Nanobody design against a PemK-like, MazF-like toxin

The target is a PemK-like, MazF-like toxin of a type II toxin-antitoxin system from Halobacteria.

Target sequence: MTRGQLPNRIRRGDVVWVEDPFGFDASDGTDDPDDHPYVIISTDAHPFHGTEYLAMLITTTERDEAIGVQDTDWEYGSLSKPSYISPWTVVTVKDSALFGYQGQLEPIVVDTAVEQLPPYVGL

Starting nanobody, numbered sequentially like the target: DVQLVESGGGVVQPGGSLRLSCVASGYTSGLQVMGWYRQAPGKEREKVAHIIGADRKDYADSAKGRFTISRDESKNTVYLQMNSLRPEDTAAYYCRAMNLDIDEDYWGQGTLVTVSS

The two are predicted to dock like this:
């Protein structure tokens, strides 16, 4: 799915694929086979909403600290492998770097993941 | 305003097949997600399948391997091909469409599927 297949409006709970969220804006890499989906956790209260979003990494690595994503946790959409939200991996993603749309998670699972974050930053 | 009209329901024997259709009319250019839900008598409505855009699909466990959702955007129509039908598939089937840009959901009136010998 290219950028033109994404919804015009990206919302909290959307699961998206992101081109090189930790690197530069060059798209000429043959490089990284380890692309991961991300769940958007920010709302329109974000000062640069529409251009930038906060997101949490989703991986297939099971850890006690991760939030497992069940098939029933999706409003719509799915992932083919067992998937886990990593609340300790929060990134800013640029709207221009989004290239795939996987669906949307229900608010309760996003809330559960976000609620893990305050202790990690000393709250 | 968006209206959804389902068709294709009926009575079929176990092991049979049916194809449901849902035609969308009105302002349909912003419908990014379409799907099928079902409700058996005495049970809650449950997801069957969704299609995101033209080709990204997801299915409930009860539908995987037997049902196929598809969409013909030129006809504003979404289909559910149901194969290997079982008595437990007996339900009213409802079409759902979503415009994600304005947070609007639309539902059809439903079409009845009965699987019985």
């Amino acid at each position: 799915m290219t950028r033109g297949q994404l919804p015009n409006r990206i919302r909290r709970g959307d699961v998206v694929w992101v081109e090189d969220p930790f690197g530069f804006d060059a798209s000429d890499g043959t490089d990284d086979p380890d692309d991961h989906p991300y769940v958007i956790i920010s709302t329109d209260a974000h000062p640069f909403h529409g251009t930038e979003y906060l997101a949490m990494l989703i991986t297939t690595t099971e850890r006690d600290e991760a939030i497992g994503v069940q098939d029933t946790d999706w409003e719509y959409g799915s992932l083919s492998k067992p998937s886990y939200i990593s609340p300790w991996t929060v990134v800013t993603v640029k709207d221009s770097a989004l290239f795939g749309y996987q669906g949307q998670l229900e608010p309760i699972v996003v809330d559960t993941a976000v609620e893990q974050l305050p202790p990690y930053v000393g709250l | 305003d968006v209206q959804l009209v389902e068709s294709g329901g009926g009575v079929v024997q176990p092991g049979g097949s049916l194809r449901l259709s849902c035609v969308a009319s009105g302002y349909t250019s912003g419908l990014q997600v379409m799907g099928w839900y079902r409700q058996a008598p005495g049970k809650e409505r449950e997801k069957v399948a969704h299609i995101i855009g033209a080709d990204r699909k997801d299915y409930a466990d009860s539908a995987k391997g037997r049902f196929t959702i598809s969409r013909d955007e030129s006809k504003n129509t979404v289909y559910l091909q149901m194969n290997s039908l079982r008595p437990e598939d007996t339900a009213a089937y409802y079409c759902r469409a979503m415009n994600l840009d304005i947070d609007e959901d639309y539902w059809g009136q439903g079409t009845l599927v009965t699987v019985s010998s």

All structures here are modeled, so every effect on binding is a prediction, not a measurement.

Round 1. With D58M, L100I, I102V and D103G, predicted affinity is far lower. In the starting design, our first reference, binder Asp58 hydrogen-bonds to the backbone of target Gly77, and binder Asp103 forms salt bridges with target Arg9 and Arg11. Methionine and glycine supply neither interaction, a plausible cost, but the variant has no reliable pose to inspect.

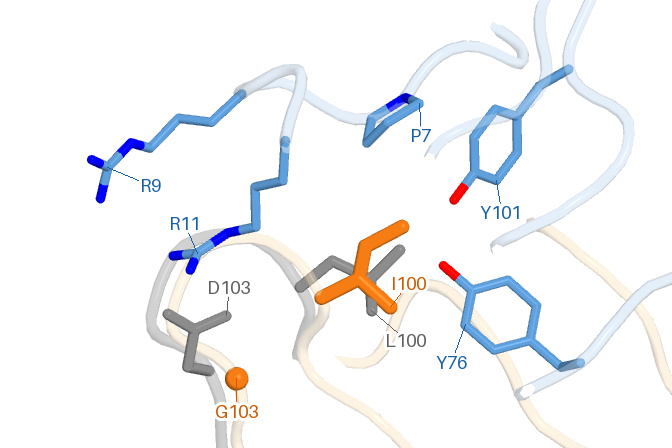
L100I and D103G near target Pro7, Arg9, Arg11, Tyr76 and Tyr101, with old side chains gray, new ones orange and target residues blue. The close-ups each come from a single predicted structure, whose polar contacts are dashed; the text follows the consensus of the predictions, so the two can differ.

Round 2. The combination H50Q, R56N, D58E and D101T is predicted to bind far worse. The original binder residues touch target Tyr76, Gln102, Gly77 and Asn8, respectively. With all these contacts altered together and no dependable pose, no single substitution can be blamed.

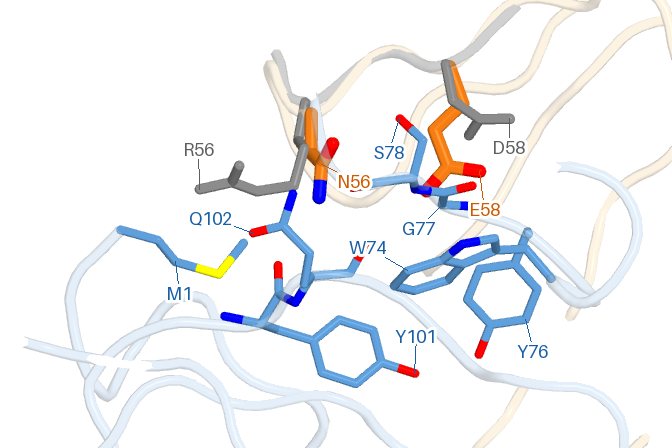
R56N and D58E laid onto the earlier pose, near target Gly77, Tyr101 and Gln102.

Round 3. Predicted affinity is far higher with G53A, R56V, K57T and L100R, and this becomes the reference. In CDR2, Ala53 gains contact with target Gln5, Val56 touches target Gln102 without arginine's hydrogen bonds, and the Thr57 backbone hydrogen-bonds to target Ser78. In CDR3, Arg100 keeps leucine's contacts with target Pro7 and Tyr76, adding a salt bridge to Asp14 and hydrogen bonds to Arg9, Arg11, Tyr76 and Tyr101. This round alone cannot divide the credit.

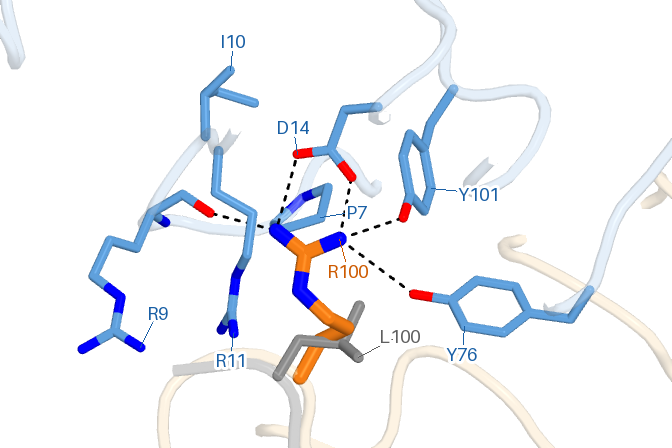
L100R among target Pro7, Arg9, Arg11, Asp14, Tyr76 and Tyr101.

Round 4. Together, V33R, H50N, A53S and R100V are computed to be strongly unfavorable, and the pose becomes uncertain. Binder residues 33, 50 and 100 all meet target Tyr76 in the reference, so changing their size and polarity may spoil the fit around its ring.

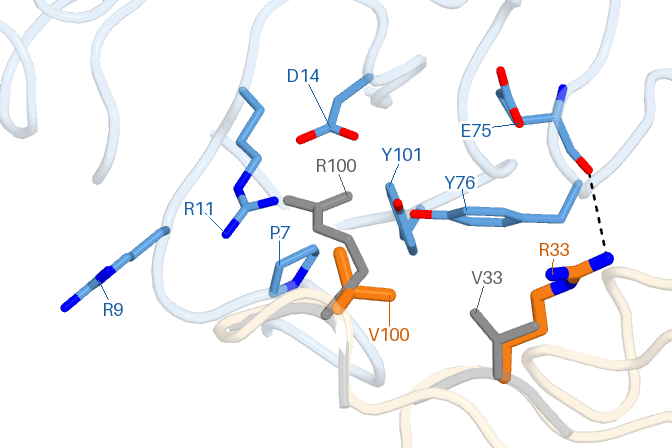
R100V and V33R near target Asp14, Glu75, Tyr76 and Tyr101.

Round 5. A53L, V56N, D58S and R100F give a design predicted to bind far worse. Phenylalanine cannot reproduce binder Arg100's polar contacts, and serine may be too short to reach target Gly77. Both explanations are tentative without a trustworthy pose.

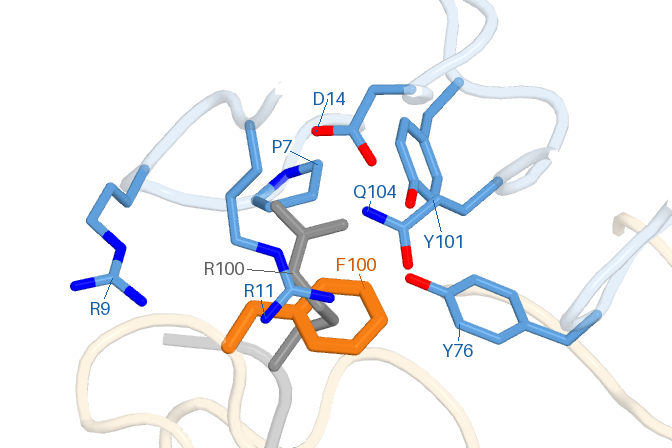
R100F near target Pro7, Asp14, Tyr76 and Tyr101.

Round 6. For Q32I, V33Q, T57Y and D101L, predicted affinity is much lower, with no settled pose. Binder Asp101 hydrogen-bonds to target Asn8 and Arg9 in the reference, a polar setting that may suit leucine poorly. Glutamine at 33 also replaces a small nonpolar contact with target Tyr76.

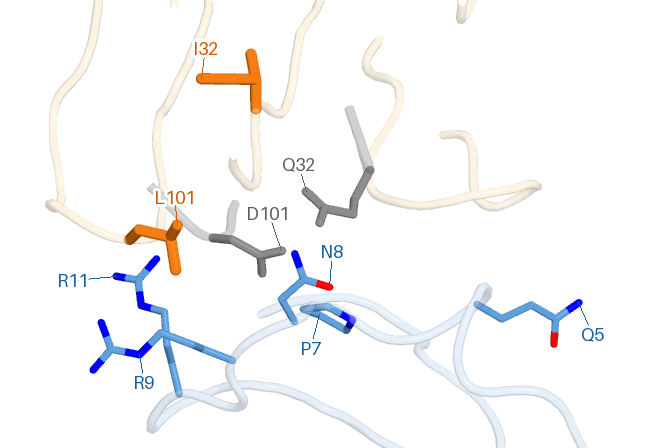
D101L and Q32I near target Pro7, Asn8 and Arg9.

Round 7. A53L and V56Y leave predicted affinity about the same, so the reference stays. Binder Leu53 reaches beyond target Gln5 to Leu6, Pro7 and Tyr101, while binder Tyr56 adds contact with Met1 and a hydrogen bond to the Gln102 backbone. Losses may offset these gains: binder Thr57 releases target Ser78, and framework Lys64 loses its salt bridge to target Asp71.

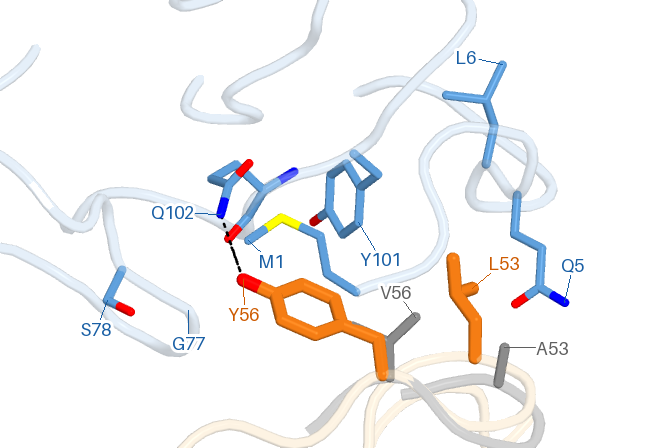
V56Y and A53L near target Met1, Gln5, Leu6 and Gln102, with the old binder laid onto the new pose.

Round 8. The set Q32R, V56L, D58S and R100N is computed to be highly unfavorable. Arginine at binder position 32, which touches target Pro7 in the reference, could bring positive charge near the target's arginine-rich loop. Asparagine at 100 gives up the salt bridge to target Asp14. No convincing pose emerges to test either idea.

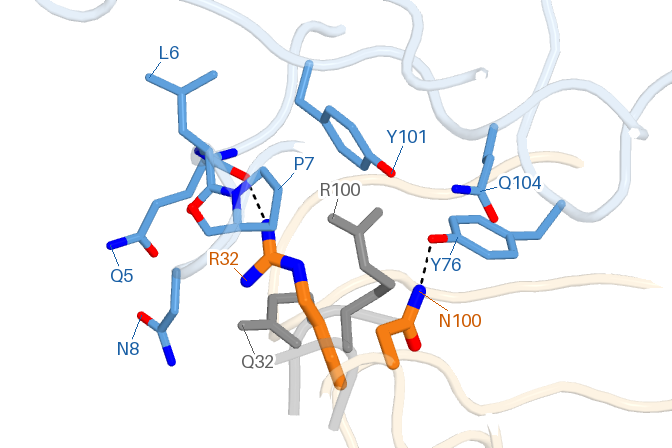
R100N and Q32R near target Pro7, Asn8, Tyr76 and Tyr101.

Round 9. Reverting with A53G and R100L is computed to be roughly neutral, and the reference is kept. Binder Gly53 loses target Gln5, while Leu100 rests against target Pro7, Tyr76 and Tyr101 without arginine's polar network. This variant differs from the start only by R56V and K57T, so that pair appears sufficient for the gain in round 3. Arginine's extra bonds may be offset by burying its charge near target Arg11.

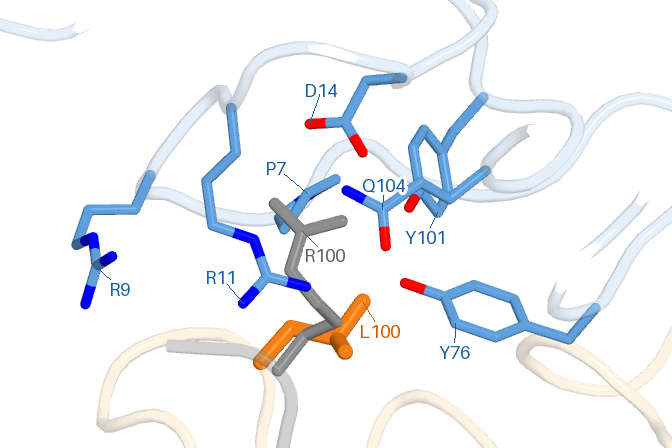
R100L near target Pro7, Arg11, Asp14, Tyr76 and Tyr101.

Round 10. With V33T and A54P, the nanobody is predicted to bind much worse. It adopts a different pose, in which Thr33 loses target Tyr76 and Pro54 meets that ring instead. Threonine puts a hydroxyl where valine has a methyl, and proline constrains the CDR2 backbone; either could cause the shift.

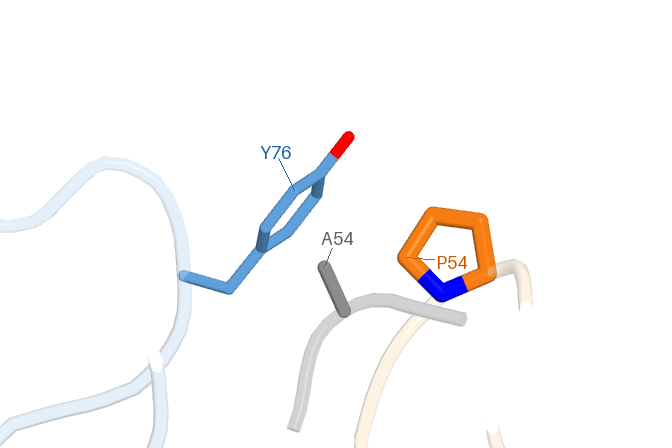
A54P beside target Tyr76, with the old binder laid onto the new pose.

Round 11. A54G and D101S are computed to be favorable, and both enter the reference. Binder Ser101 makes less contact than aspartate but retains hydrogen bonds to target Asn8 and Arg9. Binder Gly54 only grazes target residues 2 to 5, yet binder Gln32 and Ala53 now hydrogen-bond to the Gln5 backbone, and Val56 reaches Thr2. Glycine may let CDR2 settle against this N-terminal segment.

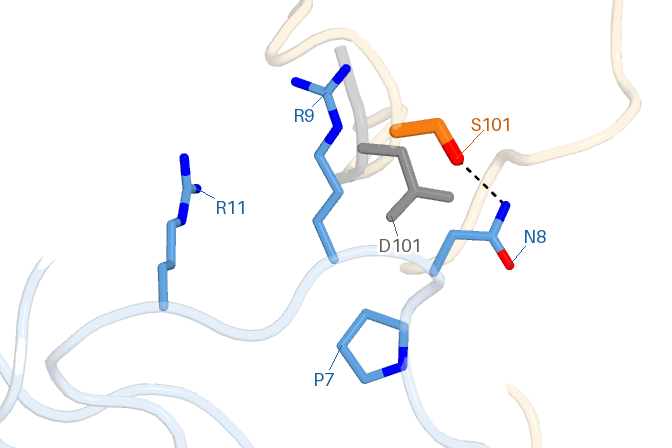
D101S near target Pro7, Asn8, Arg9 and Arg11.

Round 12. Predicted affinity is far lower after D55T and S101G. Binder Gly101 loses the hydrogen bonds to target Asn8 and Arg9, perhaps because it lacks a side chain and loosens CDR3. Binder Thr55 makes no lasting contact, and its neighbors suffer too: Ala53 loses its backbone bond to target Gln5, and Val56 leaves target Thr2.

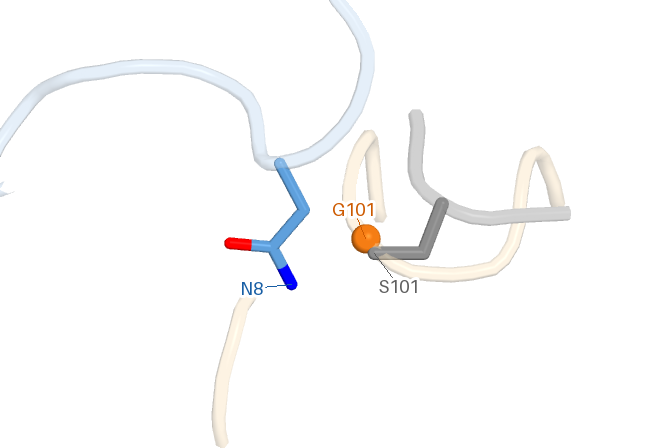
S101G beside target Asn8.

Round 13. The pair L31I and D103A is predicted to bind far worse and has no reliable pose. Binder Leu31 has no steady target contact, whereas Asp103 pairs with target Arg11. Losing that charge is the likelier cause.

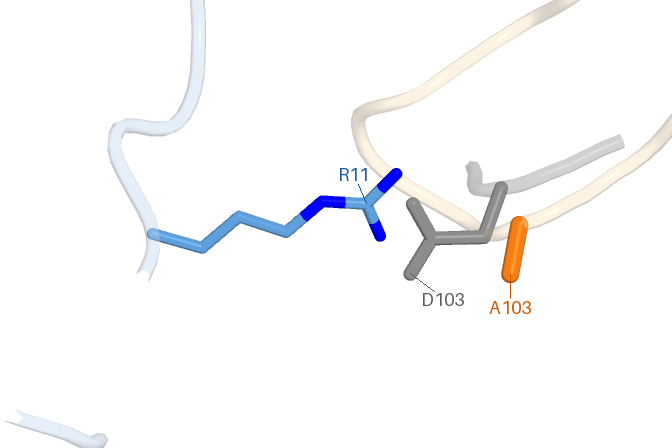
D103A laid onto the earlier pose, beside target Arg11.

Round 14. G54A and D55E are computed to be unfavorable. Binder Glu55 only brushes target Thr2 and Arg3, Ala54 loses glycine's light contacts, and the backbone bond between binder Ala53 and target Gln5 disappears. This fits a role for glycine in shaping CDR2, although D55E may contribute.

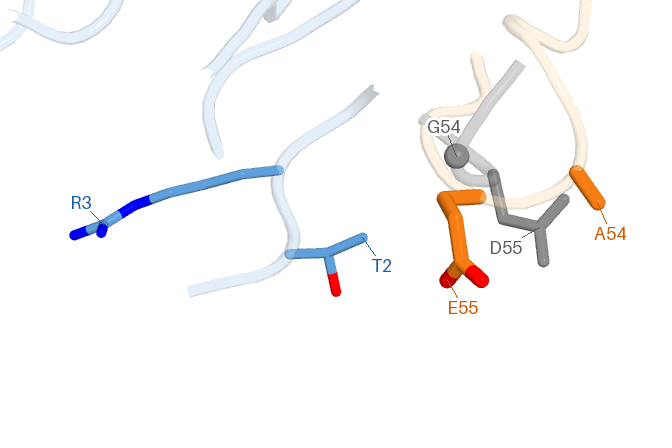
G54A and D55E near target Thr2 and Arg3, with the old binder laid onto the new pose.

Round 15. With V33A, I52L, G54D and S101D, predicted affinity is much lower and the pose is unresolved. Earlier references accommodate Asp101, so suspicion falls on the others. Binder Val33 and Ile52 both lie against target Tyr76, where a smaller or differently branched side chain may fit poorly, and Asp54 removes glycine's flexibility.

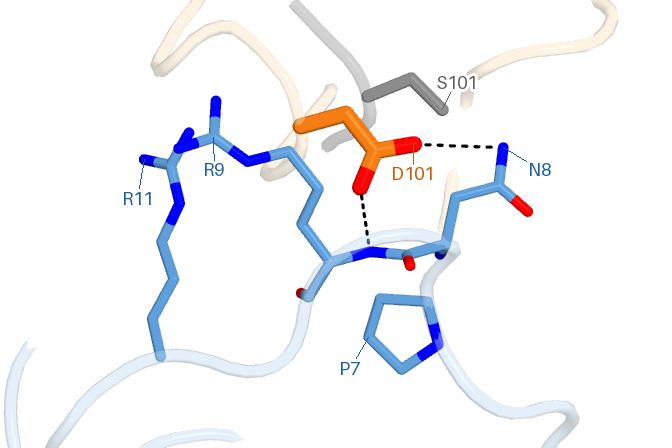
S101D near target Pro7, Asn8, Arg9 and Arg11.

Round 16. The design with S29E, L31I, M98I and S101D is predicted to bind better and becomes the reference. Binder Ile98 keeps methionine's contact with target Tyr76, and Asp101 lies more fully against target Asn8 while preserving serine's hydrogen bonds. Binder Glu29 and Ile31 make no steady contact, and these modest differences do not clearly explain the gain. Tolerance of Ile31 here further implicates D103A in round 13.

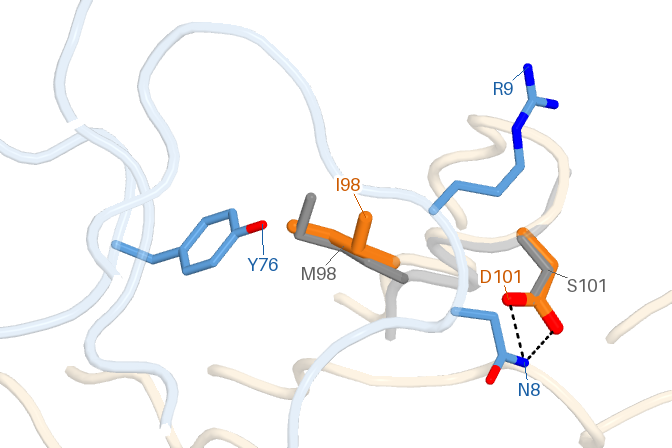
S101D and M98I near target Asn8, Arg9 and Tyr76.

The round 16 design is the best overall, with a confidently modeled interface and far higher predicted affinity than the start.

Final sequence: DVQLVESGGGVVQPGGSLRLSCVASGYTEGIQVMGWYRQAPGKEREKVAHIIAGDVTDYADSAKGRFTISRDESKNTVYLQMNSLRPEDTAAYYCRAINRDIDEDYWGQGTLVTVSS

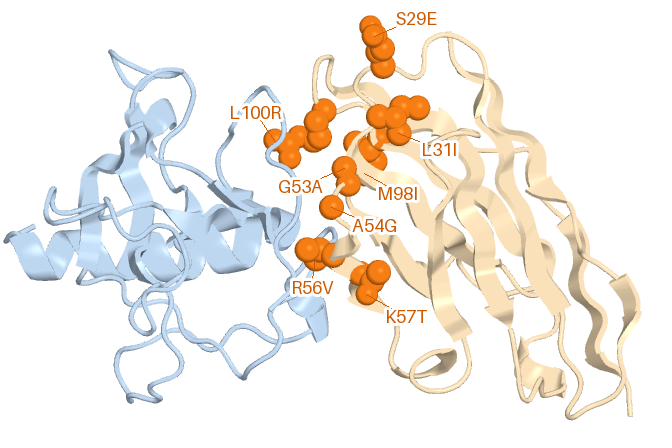
The final complex, with the target pale blue, the binder pale orange and side chains that differ from the start as orange spheres.

The predictions favor a close, largely nonpolar fit around target Tyr76, supplied by binder Val33, His50, Ile52 and Ile98. Position 100 covers target Pro7 and the nearby tyrosines, with arginine or leucine both acceptable. The target's Asn8 to Arg11 loop appears to want polar partners: aspartate or serine at binder position 101 and an acidic residue at 103.

In CDR2, the models favor the Val56 and Thr57 pair beside target Gln102 and Ser78, and Gly54 with Ala53 along the N-terminal segment. Binder Asp58, which bonds to target Gly77, is retained in every improved design.

Changes to avoid are replacing binder Val33 or Asp58, removing the charge at 103, and placing proline at 54 or glycine at 101. Each appears only alongside other substitutions, so these cautions are inferences. Extra contacts alone do not guarantee higher predicted affinity.